Fitting an antibody to the PH domain of Mid2

How does a protein hold on to a surface where a flexible, acidic loop lies beside strands bearing greasy, aromatic and charged side chains? Charges and polar groups give up water on binding and need partners in return, while hydrophobic groups need a close fit. This is the problem posed by the PH domain of Mid2, a septin ring organizing protein from Schizosaccharomyces pombe.

Target sequence: TLLCDGYLCQQGGDCPYWRRRYFQLIGSKLVAFQQFSKVRRATIDLSEATHIVDDNHYSDEEELEGYLYFESGFRIIFSNGDYIDFYAETVGEKDEWMSTLRQHLG

Starting antibody Fv: VH: QVQLVQSGAEVKKPGSSVKVSCKASGGNFSYMTISWVRQAPGQGLEWMGGIIVIVGVTNYAQKFQGRVTITADESTSTAYMELSSLRSEDTAVYYCAREARRLPGVLLIWGQGTMVTVSS VL: DIQMTQSPSTLSASVGDRVTITCRASRDIYSNLAWYQQKPGKAPKLLIYLASNLKSGVPSRFSGSGSGTEFTLTISSLQPDDFATYYCQQNHSSTTPTFGGGTKVEIK

All structures and outcomes here come from computation rather than measurement, and real binding may differ. Antibody residues are marked heavy or light and numbered sequentially along each chain; unmarked residues belong to the target. Each mutant is compared with the baseline, the best design so far.

Mutant 1. Does heavy R101->E / light Y49->F enhance predicted affinity over the baseline? Prediction: no, it is greatly diminished. In the baseline, heavy R101 in CDR-H3 forms a salt bridge with D55 and packs against Y58, E63 and Y67, while light Y49 in the framework rests on L64 and hydrogen bonds to the E65 backbone. The mutant has no reliable binding pose. A glutamate among acids is a plausible cause, but the lost tyrosine hydroxyl may also matter.

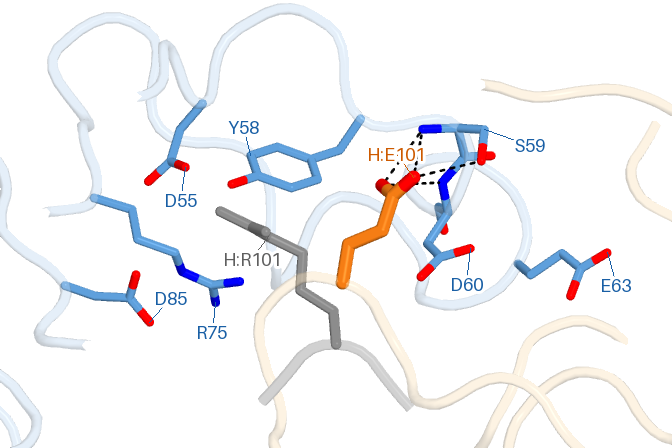
Heavy R101->E near target D55, Y58, E63 and R75, with the old side chain gray, the new one orange and target residues blue. Dashes in these pictures mark polar contacts in a single prediction; the text counts only contacts that most of the models share.

Mutant 2. Is heavy R101->S expected to weaken or strengthen the grip? Prediction: it strengthens it. Serine gives up the D55 salt bridge but keeps the contact with Y58 and the backbone hydrogen bonds to R75 and Y83. It also removes a positive charge near R75, which may help offset the loss. Elsewhere, heavy I54 gains packing on I77. This mutant becomes the baseline.

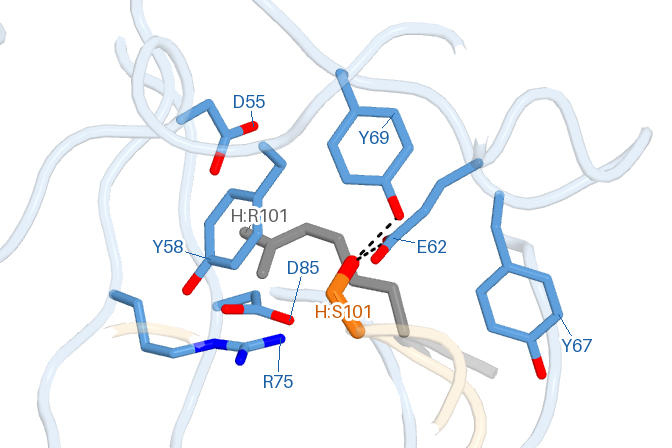
Heavy R101->S with target D55, Y58, Y67 and R75.

Mutant 3. Would you agree that heavy L108->S makes a better binder in the model? Prediction: disagree; it is about equal. The CDR-H3 leucine packs against E61 and L64, whereas serine only grazes L64. New contacts from light K55 to E63 and L64 may compensate. The baseline stays.

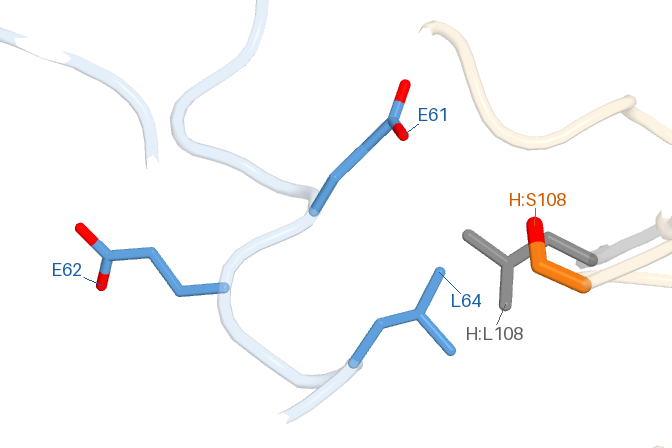
Heavy L108->S with target E61, E62 and L64.

Mutant 4. With heavy R98->K, does the modelled binder become less sticky? Prediction: no, it is about as sticky. In this baseline, the arginine at the base of CDR-H3 merely brushes Y58. Lysine keeps the positive charge and forms a salt bridge with E61, but heavy R102 loses its packing on D85. Gain and loss seem to cancel, and the mutation is not kept.

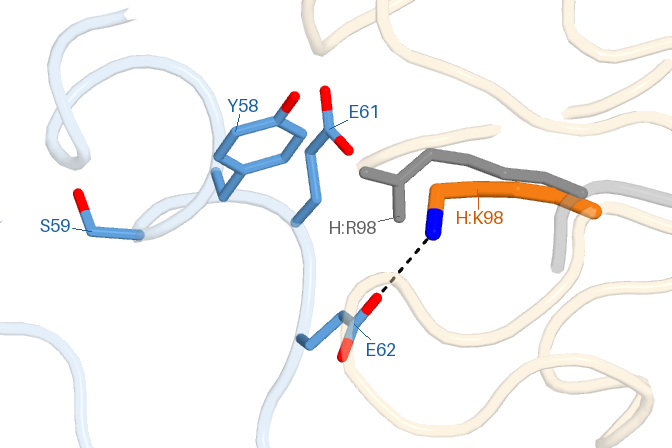
Heavy R98->K with target Y58, E61 and E62.

Mutant 5. Does heavy V57->L / heavy R98->N sacrifice predicted binding strength? Prediction: yes, a great deal of it. Heavy V57 in CDR-H2 lies against N80, and heavy R98 has only its slight contact with Y58. No dependable pose remains after the change. Leucine may crowd N80, or removing a positive charge near the acidic loop may be costly; this pair cannot tell us which.

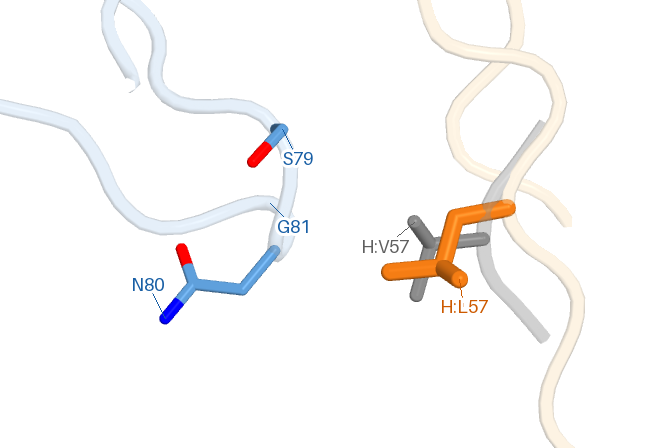
Heavy V57->L with target S79, N80 and G81.

Mutant 6. Is computed affinity enhanced by heavy L108->I / light S93->A? Prediction: no, it is sharply diminished. Heavy L108 packs on E61 and L64, and light S93 in CDR-L3 hardly reaches D14. Both mutations look mild, yet the model cannot place the antibody with confidence. The old contacts do not explain this, especially since serine is tolerated at heavy 108.

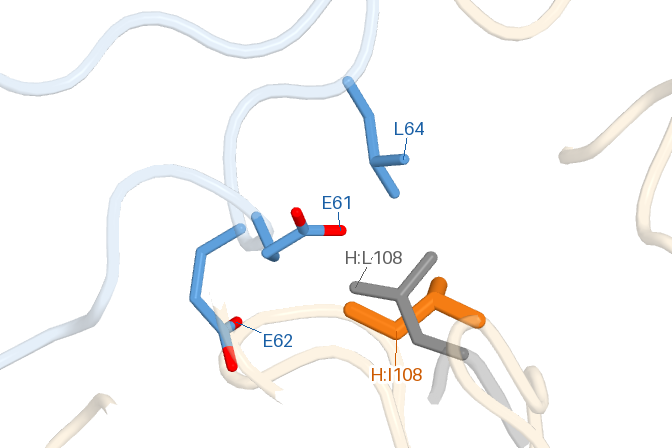
Heavy L108->I with target E61, E62 and L64.

Mutant 7. Should we expect heavy R102->G to loosen or tighten the grip? Prediction: it loosens it severely. This CDR-H3 arginine forms salt bridges with D55 and D85, hydrogen bonds to Q11 and the L68 backbone, and packs against W18, Y67 and Y69. Acids framed by aromatic rings suit its flat, positive tip, even with R75 close by. Glycine offers none of this and makes the loop more flexible, and no convincing pose is found. The single mutation points to heavy R102 as an anchor.

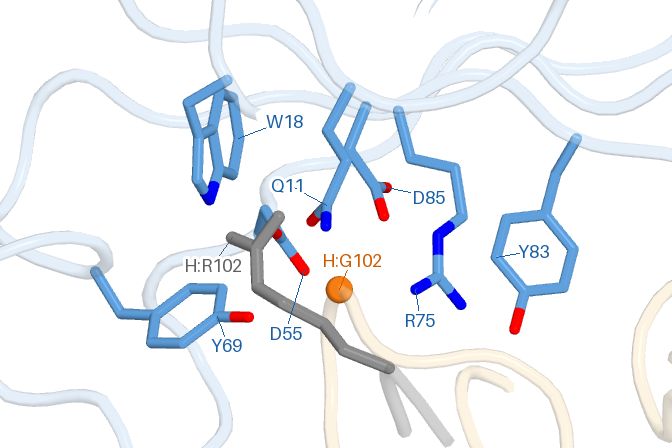
Heavy R102->G with target Q11, W18, D55, Y69 and D85.

Mutant 8. Suppose someone predicts that heavy E99->Q / heavy R102->Y binds better than the baseline; do you agree? Prediction: disagree; it binds far worse. Heavy E99 in CDR-H3 has no consistent target contact, while heavy R102 bridges D55 and D85. The mutant's pose is unresolved. Tyrosine supplies a ring but no charge for those acids, a likely explanation, although the glutamine's effect is not separated out.

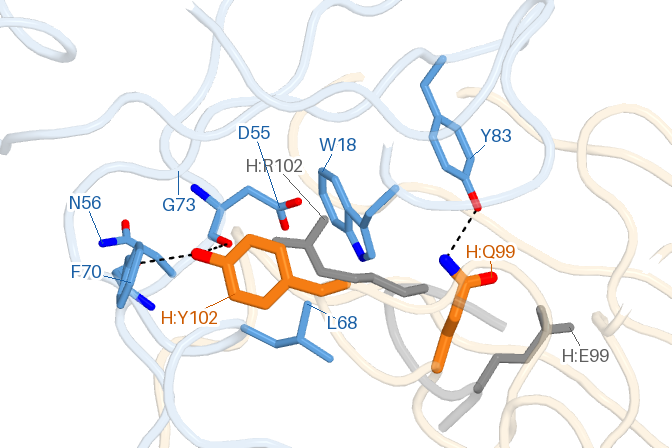
Heavy R102->Y and heavy E99->Q with target W18, D55, L68 and Y83.

Mutant 9. Does heavy S101->D leave the binder less sticky in the model? Prediction: yes, less sticky. Aspartate trades serine's contact with Y58 and backbone bond to Y83 for contacts with N56 and E61, including a hydrogen bond to N56. Its negative charge now sits close to that of E61, and neighboring heavy R102 loses packing on W18 and D85. Repulsion probably unsettles the loop, so serine stays.

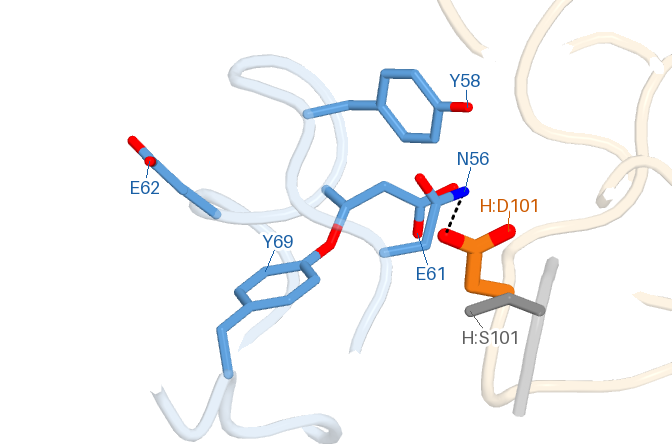
Heavy S101->D with target N56, Y58 and E61.

Mutant 10. Does heavy I52->N / light L50->M cost any computed binding strength? Prediction: no, strength is roughly preserved. In CDR-H2, isoleucine's packing on G81 gives way to a hydrogen bond from asparagine to that residue's backbone. In CDR-L2, leucine scarcely meets D14, while methionine packs on Y67. Heavy I54 and heavy R102 lose packing on I77 and W18, respectively, so the exchange appears even. Neither mutation is kept.

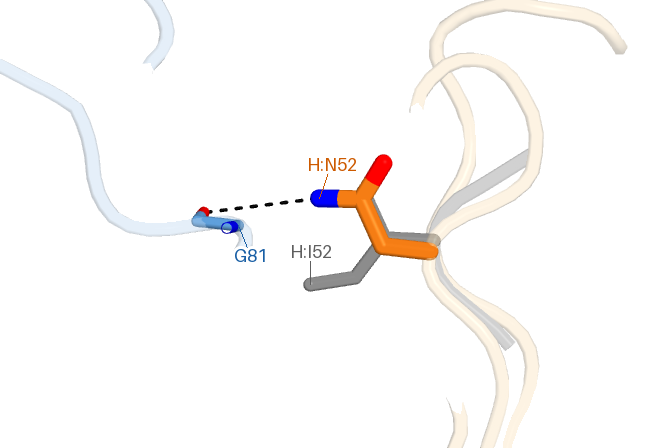
Heavy I52->N with target G81.

Mutant 11. Does heavy T33->I / heavy S101->R raise predicted affinity above the baseline? Prediction: yes, it is enhanced. Threonine in CDR-H1 has no lasting target contact, whereas isoleucine packs on the ring of Y83. The pose shifts, and the restored arginine lies against N56, E63, L68 and Y69 and hydrogen bonds to the Y58 backbone. Heavy Y31 moves from V53 to N56. Since serine beats arginine when heavy 33 is threonine, the best choice at heavy 101 seems to depend on its surroundings. Both mutations enter the baseline.

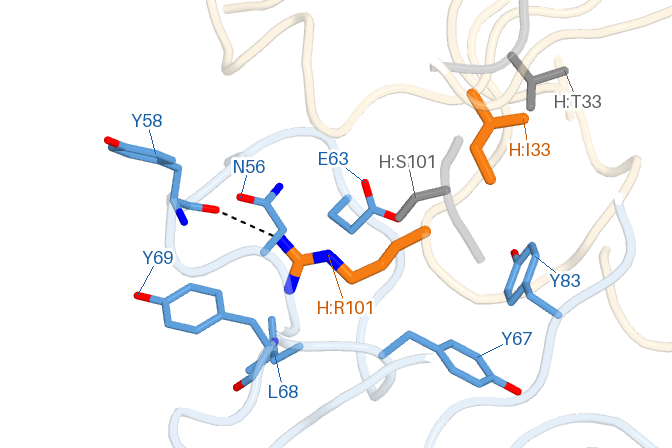
Heavy S101->R and heavy T33->I with target N56, Y58, E63, Y69 and Y83.

Mutant 12. Does heavy Y31->N weaken or strengthen the modelled grip? Prediction: it weakens it greatly. The CDR-H1 tyrosine packs against N56, but the smaller asparagine makes only glancing contact with V53 and D54. The pose shifts, heavy N28 leaves Y58, and heavy I52 leaves I77. The broad ring may act as a brace that positions the other loops, and it is retained.

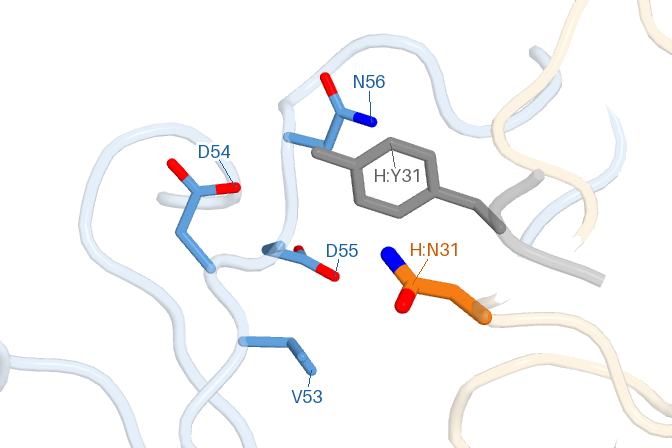
Heavy Y31->N with target V53, D54, D55 and N56.

Mutant 13. Do you accept the claim that heavy R101->Y / heavy L103->P improves predicted binding? Prediction: disagree; it binds worse. In a shifted pose, tyrosine replaces arginine's packing on N56, E63, L68 and Y69 with packing on D55, Y58 and R75, and hydrogen bonds to D55. Heavy L103, also in CDR-H3, packs on Y67 and bonds through its backbone to Y83; proline just skims L64. Proline lacks a backbone NH, which may explain the lost bond, but either mutation could cause the decline.

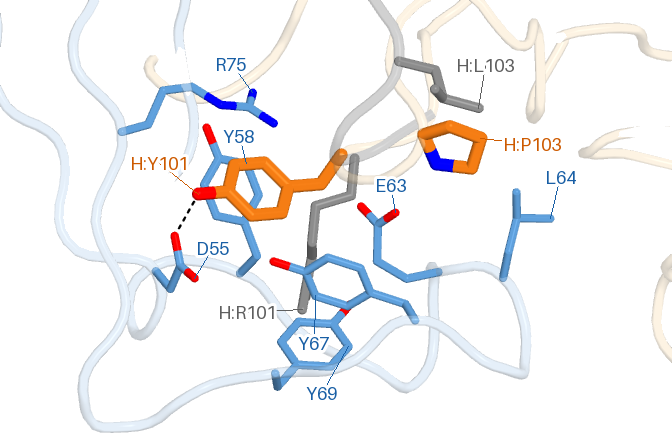
Heavy R101->Y and heavy L103->P with target D55, Y58, L64, Y67 and R75.

Mutant 14. With light Y49->H / light L50->H, is the binder expected to become less sticky? Prediction: yes, much less sticky. Light Y49 covers L64 and Y67, while its replacement reaches only L64. Light L50 packs on Y17, and histidine there touches both Y17 and P16. Heavy R98 also loses its salt bridge with E63. Polar histidines may suit these greasy and aromatic surfaces poorly, though the contacts only partly explain so large a drop.

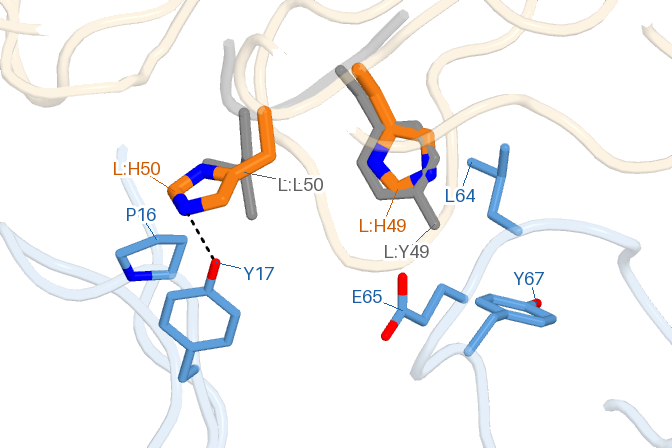
Light L50->H and light Y49->H with target P16, Y17, L64 and Y67.

Mutant 15. Does light S93->D give up predicted binding strength? Prediction: yes, a large amount. In the present baseline, this serine hydrogen bonds to D82. Aspartate would put one negative charge against another, and the mutant yields no trustworthy pose. Repulsion is the natural inference, and serine stays.

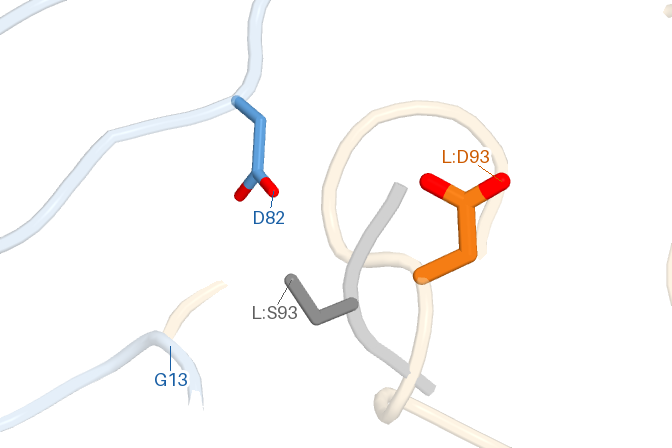
Light S93->D, laid onto the baseline's pose, with target G13 and D82.

Mutant 16. Does heavy P104->R / light T96->Q show enhanced affinity in the model? Prediction: yes, enhanced. Proline in CDR-H3 simply packs on Y83. Arginine keeps that packing, hydrogen bonds to the G81 backbone, and bonds to Y83 through its own backbone. Light 96 in CDR-L3 has no steady target contact either way. Heavy R98 swaps a salt bridge with D60 for one with E61, and light S93 releases D82. The new arginine is the more visible explanation, but the glutamine could contribute indirectly. Both are kept.

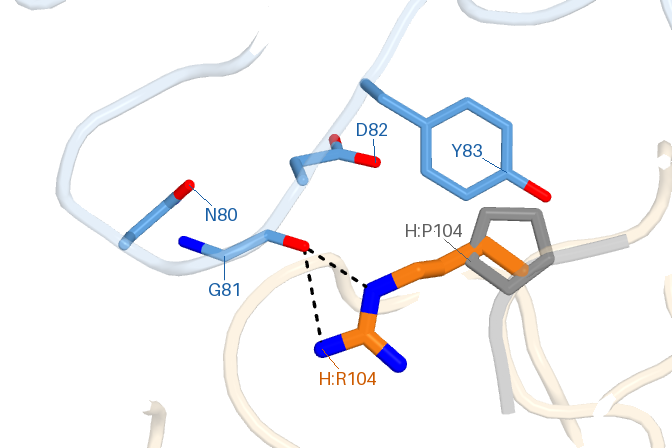
Heavy P104->R with target N80, G81, D82 and Y83.

Mutant 16 is the best design overall, predicted to bind far better than the start and with a confidently modelled interface. It carries heavy T33->I / heavy P104->R / light T96->Q, with heavy 101 back at its original arginine.

Final sequence: VH: QVQLVQSGAEVKKPGSSVKVSCKASGGNFSYMIISWVRQAPGQGLEWMGGIIVIVGVTNYAQKFQGRVTITADESTSTAYMELSSLRSEDTAVYYCAREARRLRGVLLIWGQGTMVTVSS VL: DIQMTQSPSTLSASVGDRVTITCRASRDIYSNLAWYQQKPGKAPKLLIYLASNLKSGVPSRFSGSGSGTEFTLTISSLQPDDFATYYCQQNHSSTQPTFGGGTKVEIK

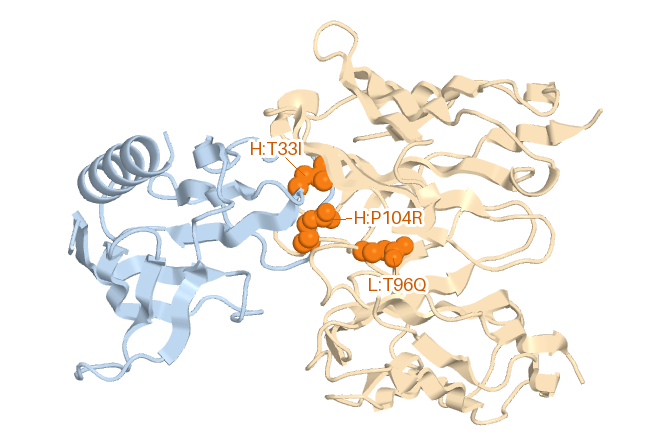
The whole final complex, with the target pale blue, the binder pale orange and side chains that differ from the start as orange spheres.

What, then, does this target want? The predictions favor a positively charged CDR-H3. The clearest need is arginine at heavy 102, pairing with D55 and D85 beside W18 and Y67. Heavy R98 and heavy R101 meet E61 and E63 in the final design, although lysine at heavy 98 and serine at heavy 101 each serve in an earlier setting.

Around these charges, the predictions favor packing and backbone hydrogen bonds. Y83 takes a hydrophobic side chain at heavy 33 and backbone bonds from heavy 101, 103 and 104, with arginine at heavy 104 also reaching G81. Heavy 31 appears to need a large side chain such as tyrosine against N56. Aliphatic CDR-H2 residues cover I77, while light Y49 and light L50 cover L64 and Y17.

The predictions disfavor acids at heavy 101 or light 93, where target acids lie close, as well as removing the heavy R102 side chain, shrinking heavy Y31 to asparagine, or placing histidines together at light 49 and 50.